# A nanobody against a bacterial nucleotidyl transferase domain

The surface our binder covers has two characters: a helical face rich in leucine and isoleucine, and beside it a strand offering backbone hydrogen bonds and an acidic side chain. It belongs to a bacterial polymerase nucleotidyl transferase domain-containing protein. Every structure and outcome I describe is computed rather than measured, and real binding may differ.

Here is the target: MRRALAGNLRDRLFRHRDEVRRIVVEYHAADPRVFGSVARDEATESSDVDLLVDFTPEAGLLDEIGLRLALADLLHADVDVVASDTLRGDLRDRILREAVPV

And the starting nanobody: EVQLVESGGGLVQPGRSLTLSCAASGFTVSTNDVGWYRQAPGKQRELVAAIVDGTAYYADSVKGRFTISRDNAKNSIYLQMNSLRPEDTALYYCAKIELLGGGAGGGSAKAYWGQGTQVTVSS

The predicted pose of the binder on its target:
């Protein structure tokens, strides 16, 4: 049985927000926020989901890989995960200004 | 074409061991990131072990019980599973993992996997 994907990518992300939050915690991260074209409501079906998270000190490489793969599977889209502590300078300021909590 | 064929699953009693095997073609296991996933009924697929840049990593749920390895001559990947528990019951997939760079210093990931092999741990 085929299921139709409803709405645009932004709507799909927020429809799944409870599951996104659970997956983020499962992979030792917190505070998921979307930025980029999805946050600006400019995304197409081929757009990436740009997600900003805070990884805890317990997180390792398997958490980073697993989070990216799990969210891509959930959302049927490429998910670009950015760790908040890697952002610097003007780029950090712009991303934090546009970011929307999930 | 990337192909992964898993084998070695079966029905075992709790506390027993199994070794899963994965024959890979279309890429070289020694120069790629590889891993093992599992999916239990009604649950999300979980990455349980991976070799990334030659270093092995494990999920907390399997640390100390599972060991990932590879045989470069046979182009094969293995998962040694010791002290099996009923909660390890799942369909197990071998994977080629691609880590992709992204904007703002982030990244995404893709996986290629086979049909899987069933492991059932039951008394």

Numbering runs sequentially along each chain, without an antibody scheme. The binder's framework, CDR2 and part of CDR3 cover target Leu61, Leu62, Ile65 and Leu69, while the glycine-rich middle of CDR3 follows the strand around target Asp80. Each step edits the best design so far, which I call the reference.

## The helical face and the neighbouring strand

Step 1 makes A50F and A59D in CDR2, where both alanines graze target Leu62. Where these edits are made, predicted affinity slips, so we keep the starting design. Phe50 reaches target Ile65, but binder Leu47 loses its contact there, and Asp59 gains nothing. The ring may simply displace a useful neighbour, though I can't separate the two edits.

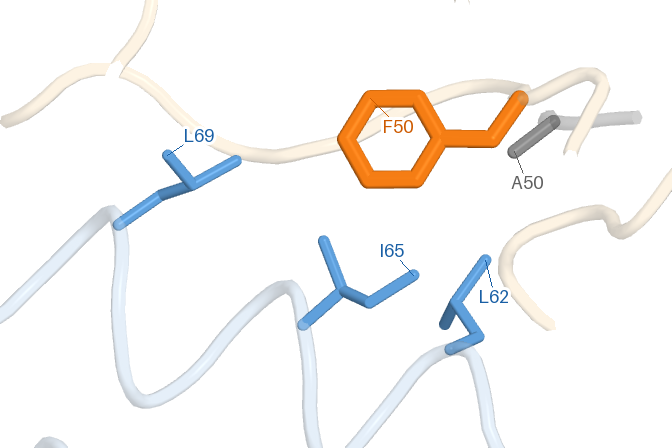
A50F beside target Leu62, Ile65 and Leu69, with the old side chain gray, the new one orange and the target's residues blue. Throughout, dashed lines are the polar contacts of just the one model drawn; a bond that most other predictions lack is treated as absent in the text.

Step 2 pairs L99I with A104G in CDR3. Leu99 rests on target Ile65, and Ala104 on target Val82. Incorporating both is expected to reduce affinity sharply, and neither is kept. The variant has no reliable placement on the target; perhaps another glycine leaves this loop too flexible.

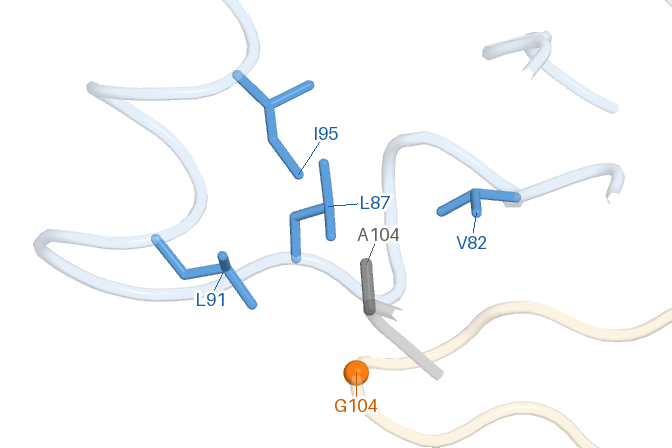
A104G with target Val82, Leu87, Leu91 and Ile95.

Step 3 takes L99I alone, changing the leucine against target Ile65. Set against the reference, its modelled binding is inferior, so leucine stays. Ile99 still meets the same partner, but its branching may fit less comfortably. The milder loss suggests that A104G added to the previous one.

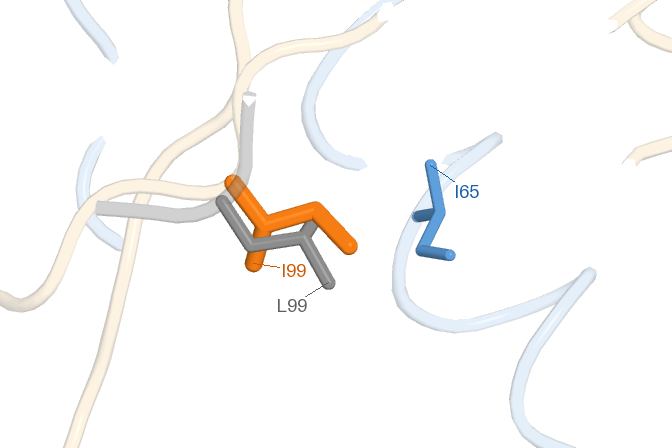
L99I next to target Ile65.

Step 4 combines G102K, A104S and G107Y. Gly102 brushes target Asp80, Ala104 sits on target Val82, and the Gly107 backbone hydrogen-bonds to target Arg68, Asp80 and Val81. If I had to sum up the prediction in a word, it'd be better, and all three edits enter the reference.

Lys102 forms a salt bridge with target Asp48 and lies against Asp80. Ser104 meets target Phe35 and hydrogen-bonds to Asp80, which loses its bond to binder Gly103. Tyr107 keeps the backbone bonds, leans on target Arg68 and hydrogen-bonds to Glu64. A positive charge and hydroxyl groups plausibly suit this acidic patch, but no single edit can claim the gain.

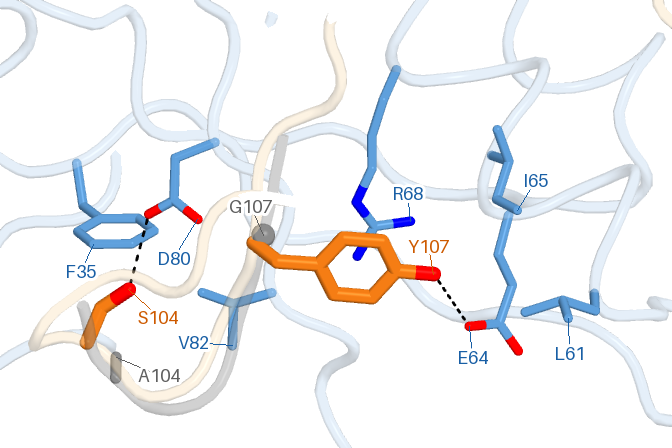
G107Y and A104S among target Phe35, Glu64, Arg68, Asp80 and Val82.

Step 5 brings Y57L, Y107G and K110Y. Tyr57 covers target Leu61 and Leu62, Tyr107 engages target Glu64 and Arg68, and Lys110 skims target Leu69. With these edits, computed affinity falls steeply, and the reference stands. Leu57 keeps its partners and Tyr110 makes only glancing contact, while Gly107 retains just the backbone bonds. Binder Val52 and Ala111 also lose their helix contacts. I suspect the missing ring at 107, without being able to isolate it.

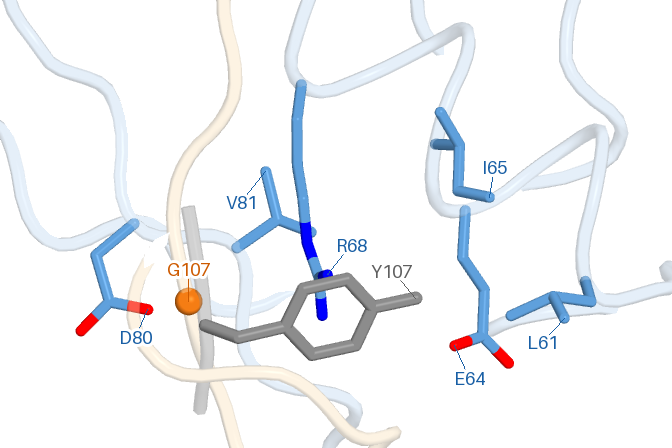
Y107G with target Glu64, Arg68, Asp80 and Val81.

## CDR1 and the middle of CDR3

Step 6 is N32S, at a CDR1 asparagine with no lasting target contact. Incorporating it is predicted to leave affinity about the same, so the reference keeps Asn32. The serine finds no steady partner either, which probably explains the indifference.

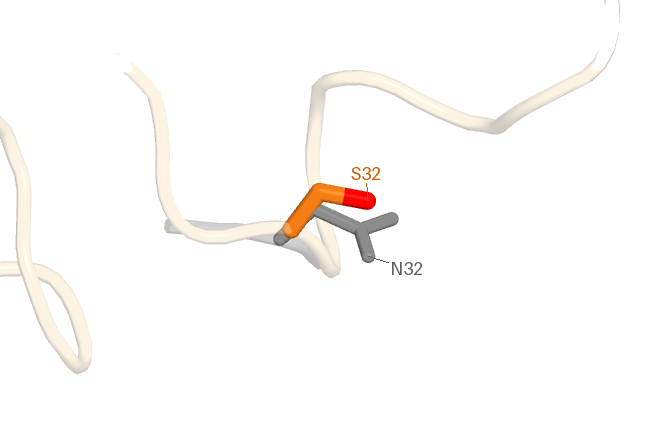
N32S, with no target residue near enough to draw.

Step 7 is G103L, at a glycine that just reaches target Leu91. Compared with the reference, this variant's predicted binding is far inferior, and we drop it. There is no dependable bound structure to inspect. My guess is that the loop cannot accommodate so bulky a side chain here.

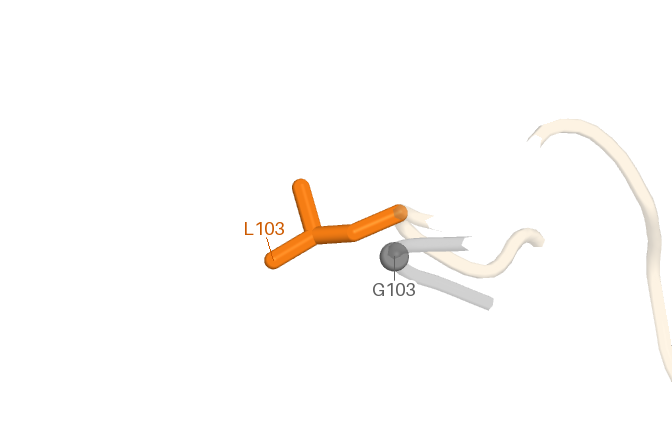
G103L, with no target residue within drawing range.

Step 8 joins Y107G to S108P. Tyr107 links target Glu64 and Arg68 with the strand, while Ser108 lightly touches target Arg68, Val79 and Asp80. My short summary of the prediction is much worse, and the reference holds. The binder cannot be placed with confidence. Removing the ring while constraining the adjacent backbone may unsettle the loop.

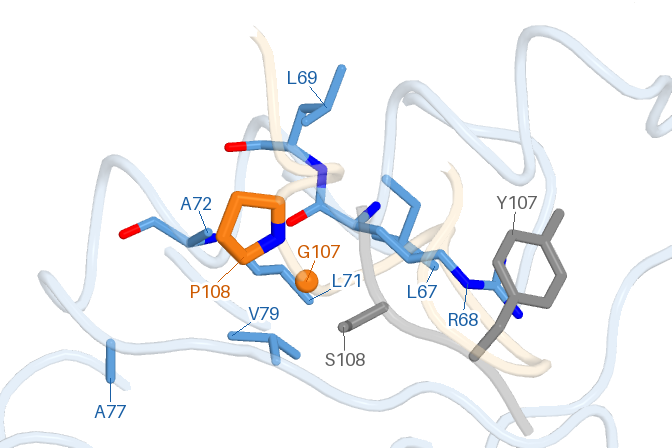
Y107G and S108P laid onto the earlier design's pose, near target Arg68, Leu69, Ala72 and Val79.

## Along the helix

Step 9 makes Y57N, replacing the CDR2 tyrosine over target Leu61 and Leu62. Where this edit is made, predicted affinity climbs, and Asn57 joins the reference. It touches the same leucines, so the contacts don't explain the gain. An aromatic ring appears unnecessary here, even against a hydrophobic surface.

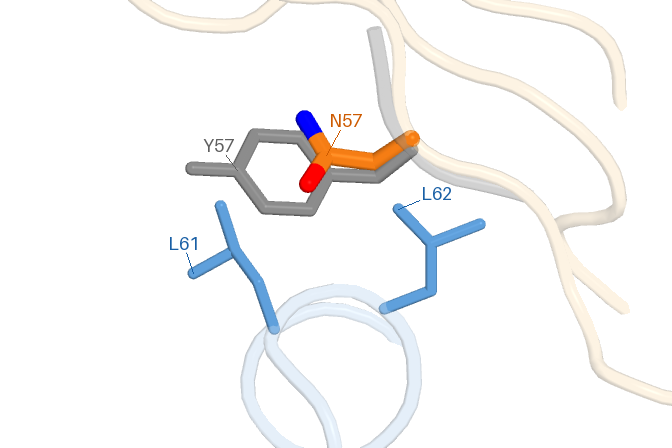
Y57N over target Leu61 and Leu62.

Step 10 moves next door with Y58F, where the tyrosine only grazes target Leu62. Incorporating it should, by the prediction, hardly alter affinity, and Tyr58 stays. Phe58 makes the same faint contact, suggesting that the hydroxyl contributes little.

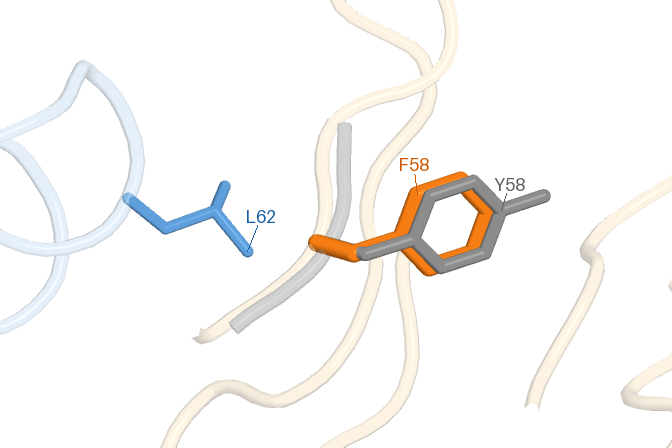
Y58F beside target Leu62.

Step 11 is A109W, at a CDR3 alanine tucked against target Arg68 and Leu69. Set beside the reference, the variant is far inferior in modelled binding and is discarded. Trp109 touches target Leu62 and Leu69, and the binder sits differently. The original arrangement probably has no room for an indole.

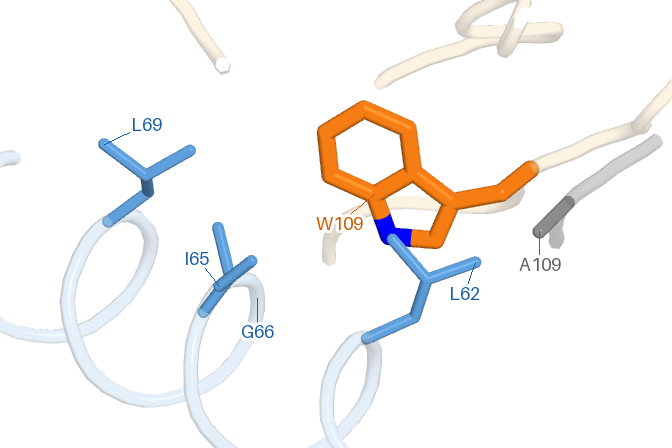
A109W with target Leu62, Ile65, Gly66 and Leu69, the old binder laid onto the new pose.

## The acidic strand and its surroundings

Step 12 repeats Y107G and S108P, now with Asn57 present. As before, Tyr107 holds target Glu64, Arg68 and the strand, which Ser108 skims. In brief, the prediction is much worse, and we keep neither edit. This time there is a structure to read. Pro108 lies along target Asp78, Val79 and Asp80, but Gly107 lacks the backbone pairing with target Val81. Binder Lys102 loses its salt bridge and Ser104 its hydrogen bond. Since Gly107 keeps that pairing in step 5, proline may be distorting the loop.

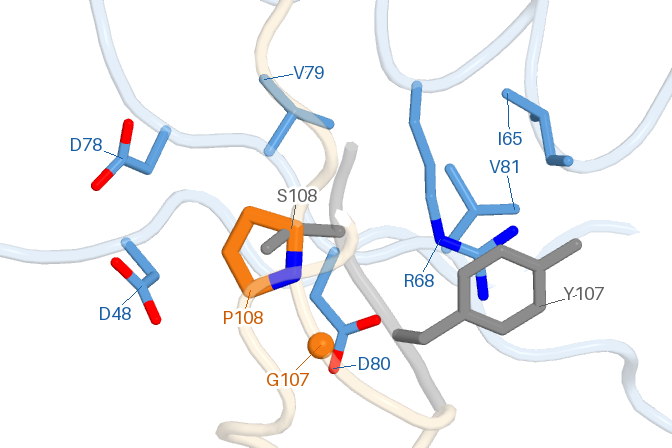
Y107G and S108P near target Asp48, Arg68 and Asp78 through Val81.

Step 13 combines L99I, G106R and K110V. Leu99 contacts target Ile65, Gly106 brushes target Asp80 through Val82, and Lys110 grazes target Leu69. Once these edits are made, expected affinity drops a long way, leaving the reference unchanged. Arg106 forms salt bridges with target Asp50 and Asp80, but binder Ser104 loses both Phe35 and Asp80. Binder Glu46 also comes close to the like-charged target Glu26. Arginine may be crowding out the serine, and L99I already carries a predicted cost alone.

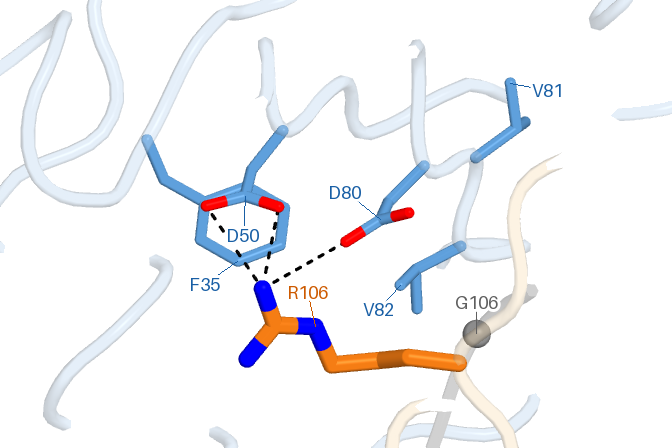
G106R among target Phe35, Asp50, Asp80, Val81 and Val82.

Step 14 makes A59L, Y107K and S108N. Ala59 lightly touches target Leu62, Tyr107 lies on target Arg68 while bonding to Glu64, and Ser108 borders the strand. Incorporating the three is predicted to reduce affinity greatly, so none survives. No trustworthy bound arrangement emerges. Lysine in place of the ring might be repelled by target Arg68, but that is conjecture.

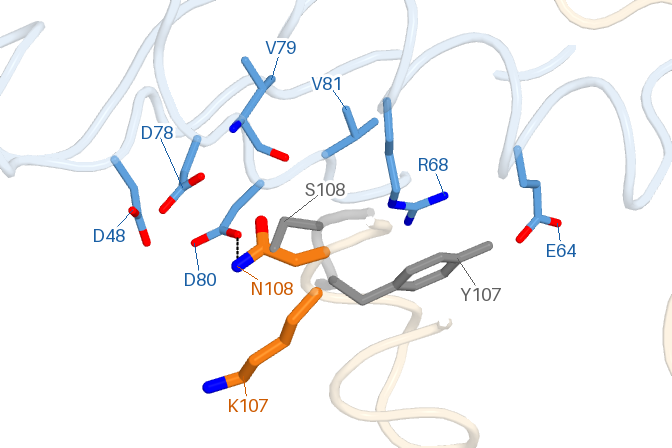
Y107K and S108N with target Glu64, Arg68, Asp78 and Asp80.

Step 15 pairs N32S with G103S; neither old residue has a steady target contact in the current reference. Set against that reference, the variant's computed binding is superior, and both edits carry forward. Ser32 still has no partner, and Ser103 just brushes target Leu91. Because N32S alone is neutral in step 6, G103S is the likelier contributor. The contacts explain little, but a small side chain may steady the loop where leucine is too large.

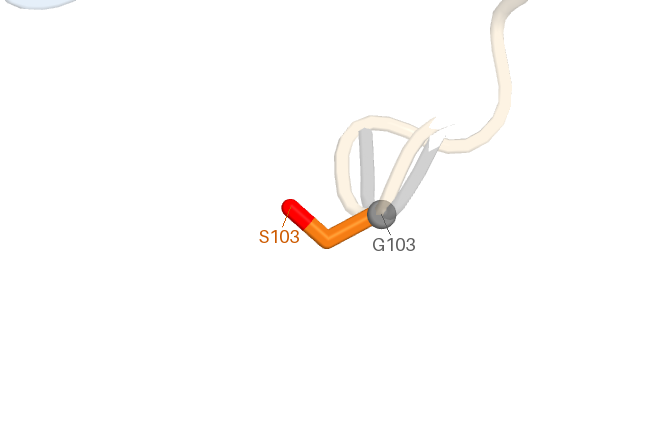
G103S, with no target residue close enough to appear.

Step 16 makes S104V and Y107L. Ser104 touches target Phe35 and bonds to Asp80; Tyr107 rests on target Arg68 and bonds to Glu64. If I had to sum up this prediction, it'd be far worse, so both hydroxyl-bearing residues stay. Val104 nestles among target Phe35, Leu91 and Ile95, and Leu107 keeps the backbone bonds and the Arg68 contact. Both side-chain hydrogen bonds vanish, however, along with links that binder Lys102 and Ser108 by now make to target Asp78. Extra hydrophobic contact apparently cannot replace this polar network.

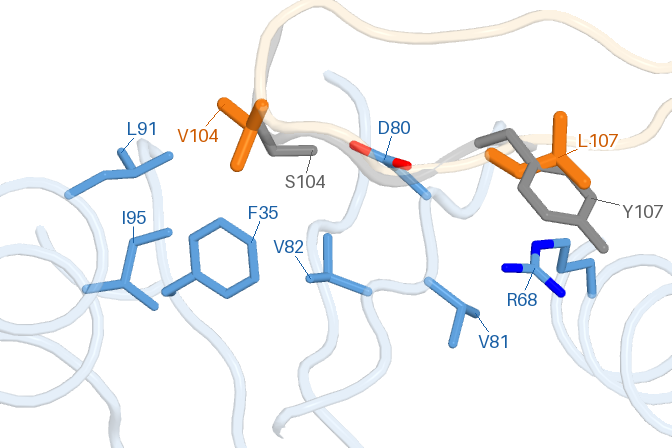
Y107L and S104V among target Phe35, Arg68, Asp80, Leu91 and Ile95.

Step 17 combines V52M and G106V. Val52 sits against target Leu61, and Gly106 skims the strand. Where these edits are made, modelled affinity falls heavily, and we retain the reference. Met52 extends to target Ile65, Val106 presses on target Asp80 and Val82, and binder Tyr107 and Ser108 gain contacts. Yet Ser104 loses its partners, and Lys102 its bridge to target Asp78. As in step 13, a side chain at 106 may dislodge the serine, though neither step tests that alone.

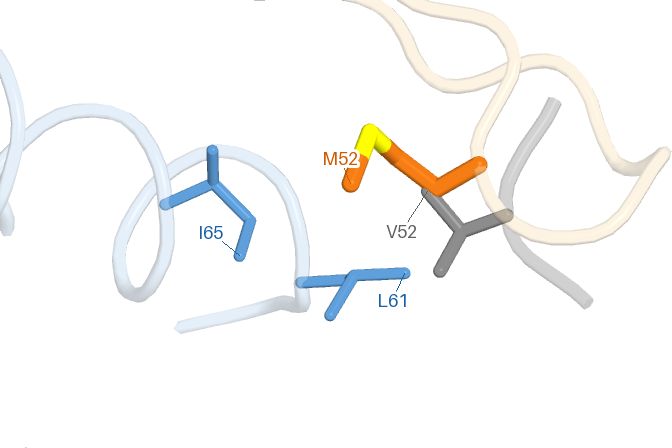
V52M beside target Leu61 and Ile65.

## The whole interface

The best design is the one from step 15, carrying N32S, Y57N, G102K, G103S, A104S and G107Y. Its predicted binding is far better than the starting nanobody's, and its interface is modelled with confidence.

Its sequence is: EVQLVESGGGLVQPGRSLTLSCAASGFTVSTSDVGWYRQAPGKQRELVAAIVDGTANYADSVKGRFTISRDNAKNSIYLQMNSLRPEDTALYYCAKIELLGKSSGGYSAKAYWGQGTQVTVSS

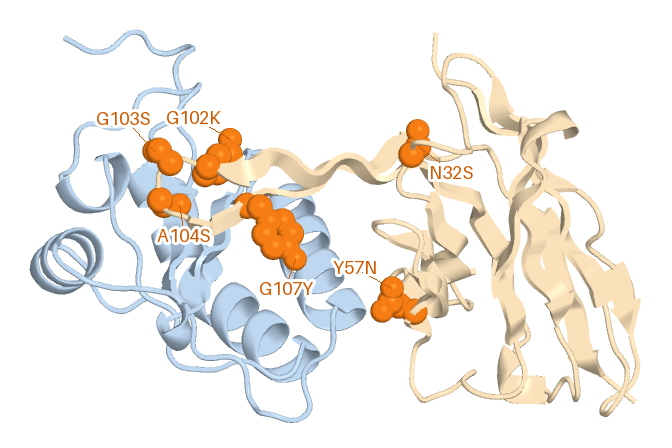
The final complex, with the target pale blue, the binder pale orange and side chains that differ from the start as orange spheres.

So what does this target want? Over its Leu61, Leu62, Ile65 and Leu69, the predictions favor keeping the binder's largely hydrophobic cover of Tyr37, Leu47, Val52, Leu99, Ala109 and Ala111. Single edits favor leucine over isoleucine at 99, alanine over tryptophan at 109, and asparagine over tyrosine at 57.

Along the acidic side, they favor a polar CDR3. Lys102 pairs with target Asp48 and Asp78, while Ser104 and Ser108 bond to target Asp80 and Asp78 respectively. Tyr107 engages target Glu64 and Arg68 as its backbone pairs with Val81. That evidence comes from combined edits, so it supports the network more firmly than any one member.

The predictions also favor a small residue at binder position 103 and, more tentatively, glycine at 106 and no proline at 108. Above all, they argue against adding bulk that wins new contacts at the expense of the loop's existing hydrogen bonds and salt bridges.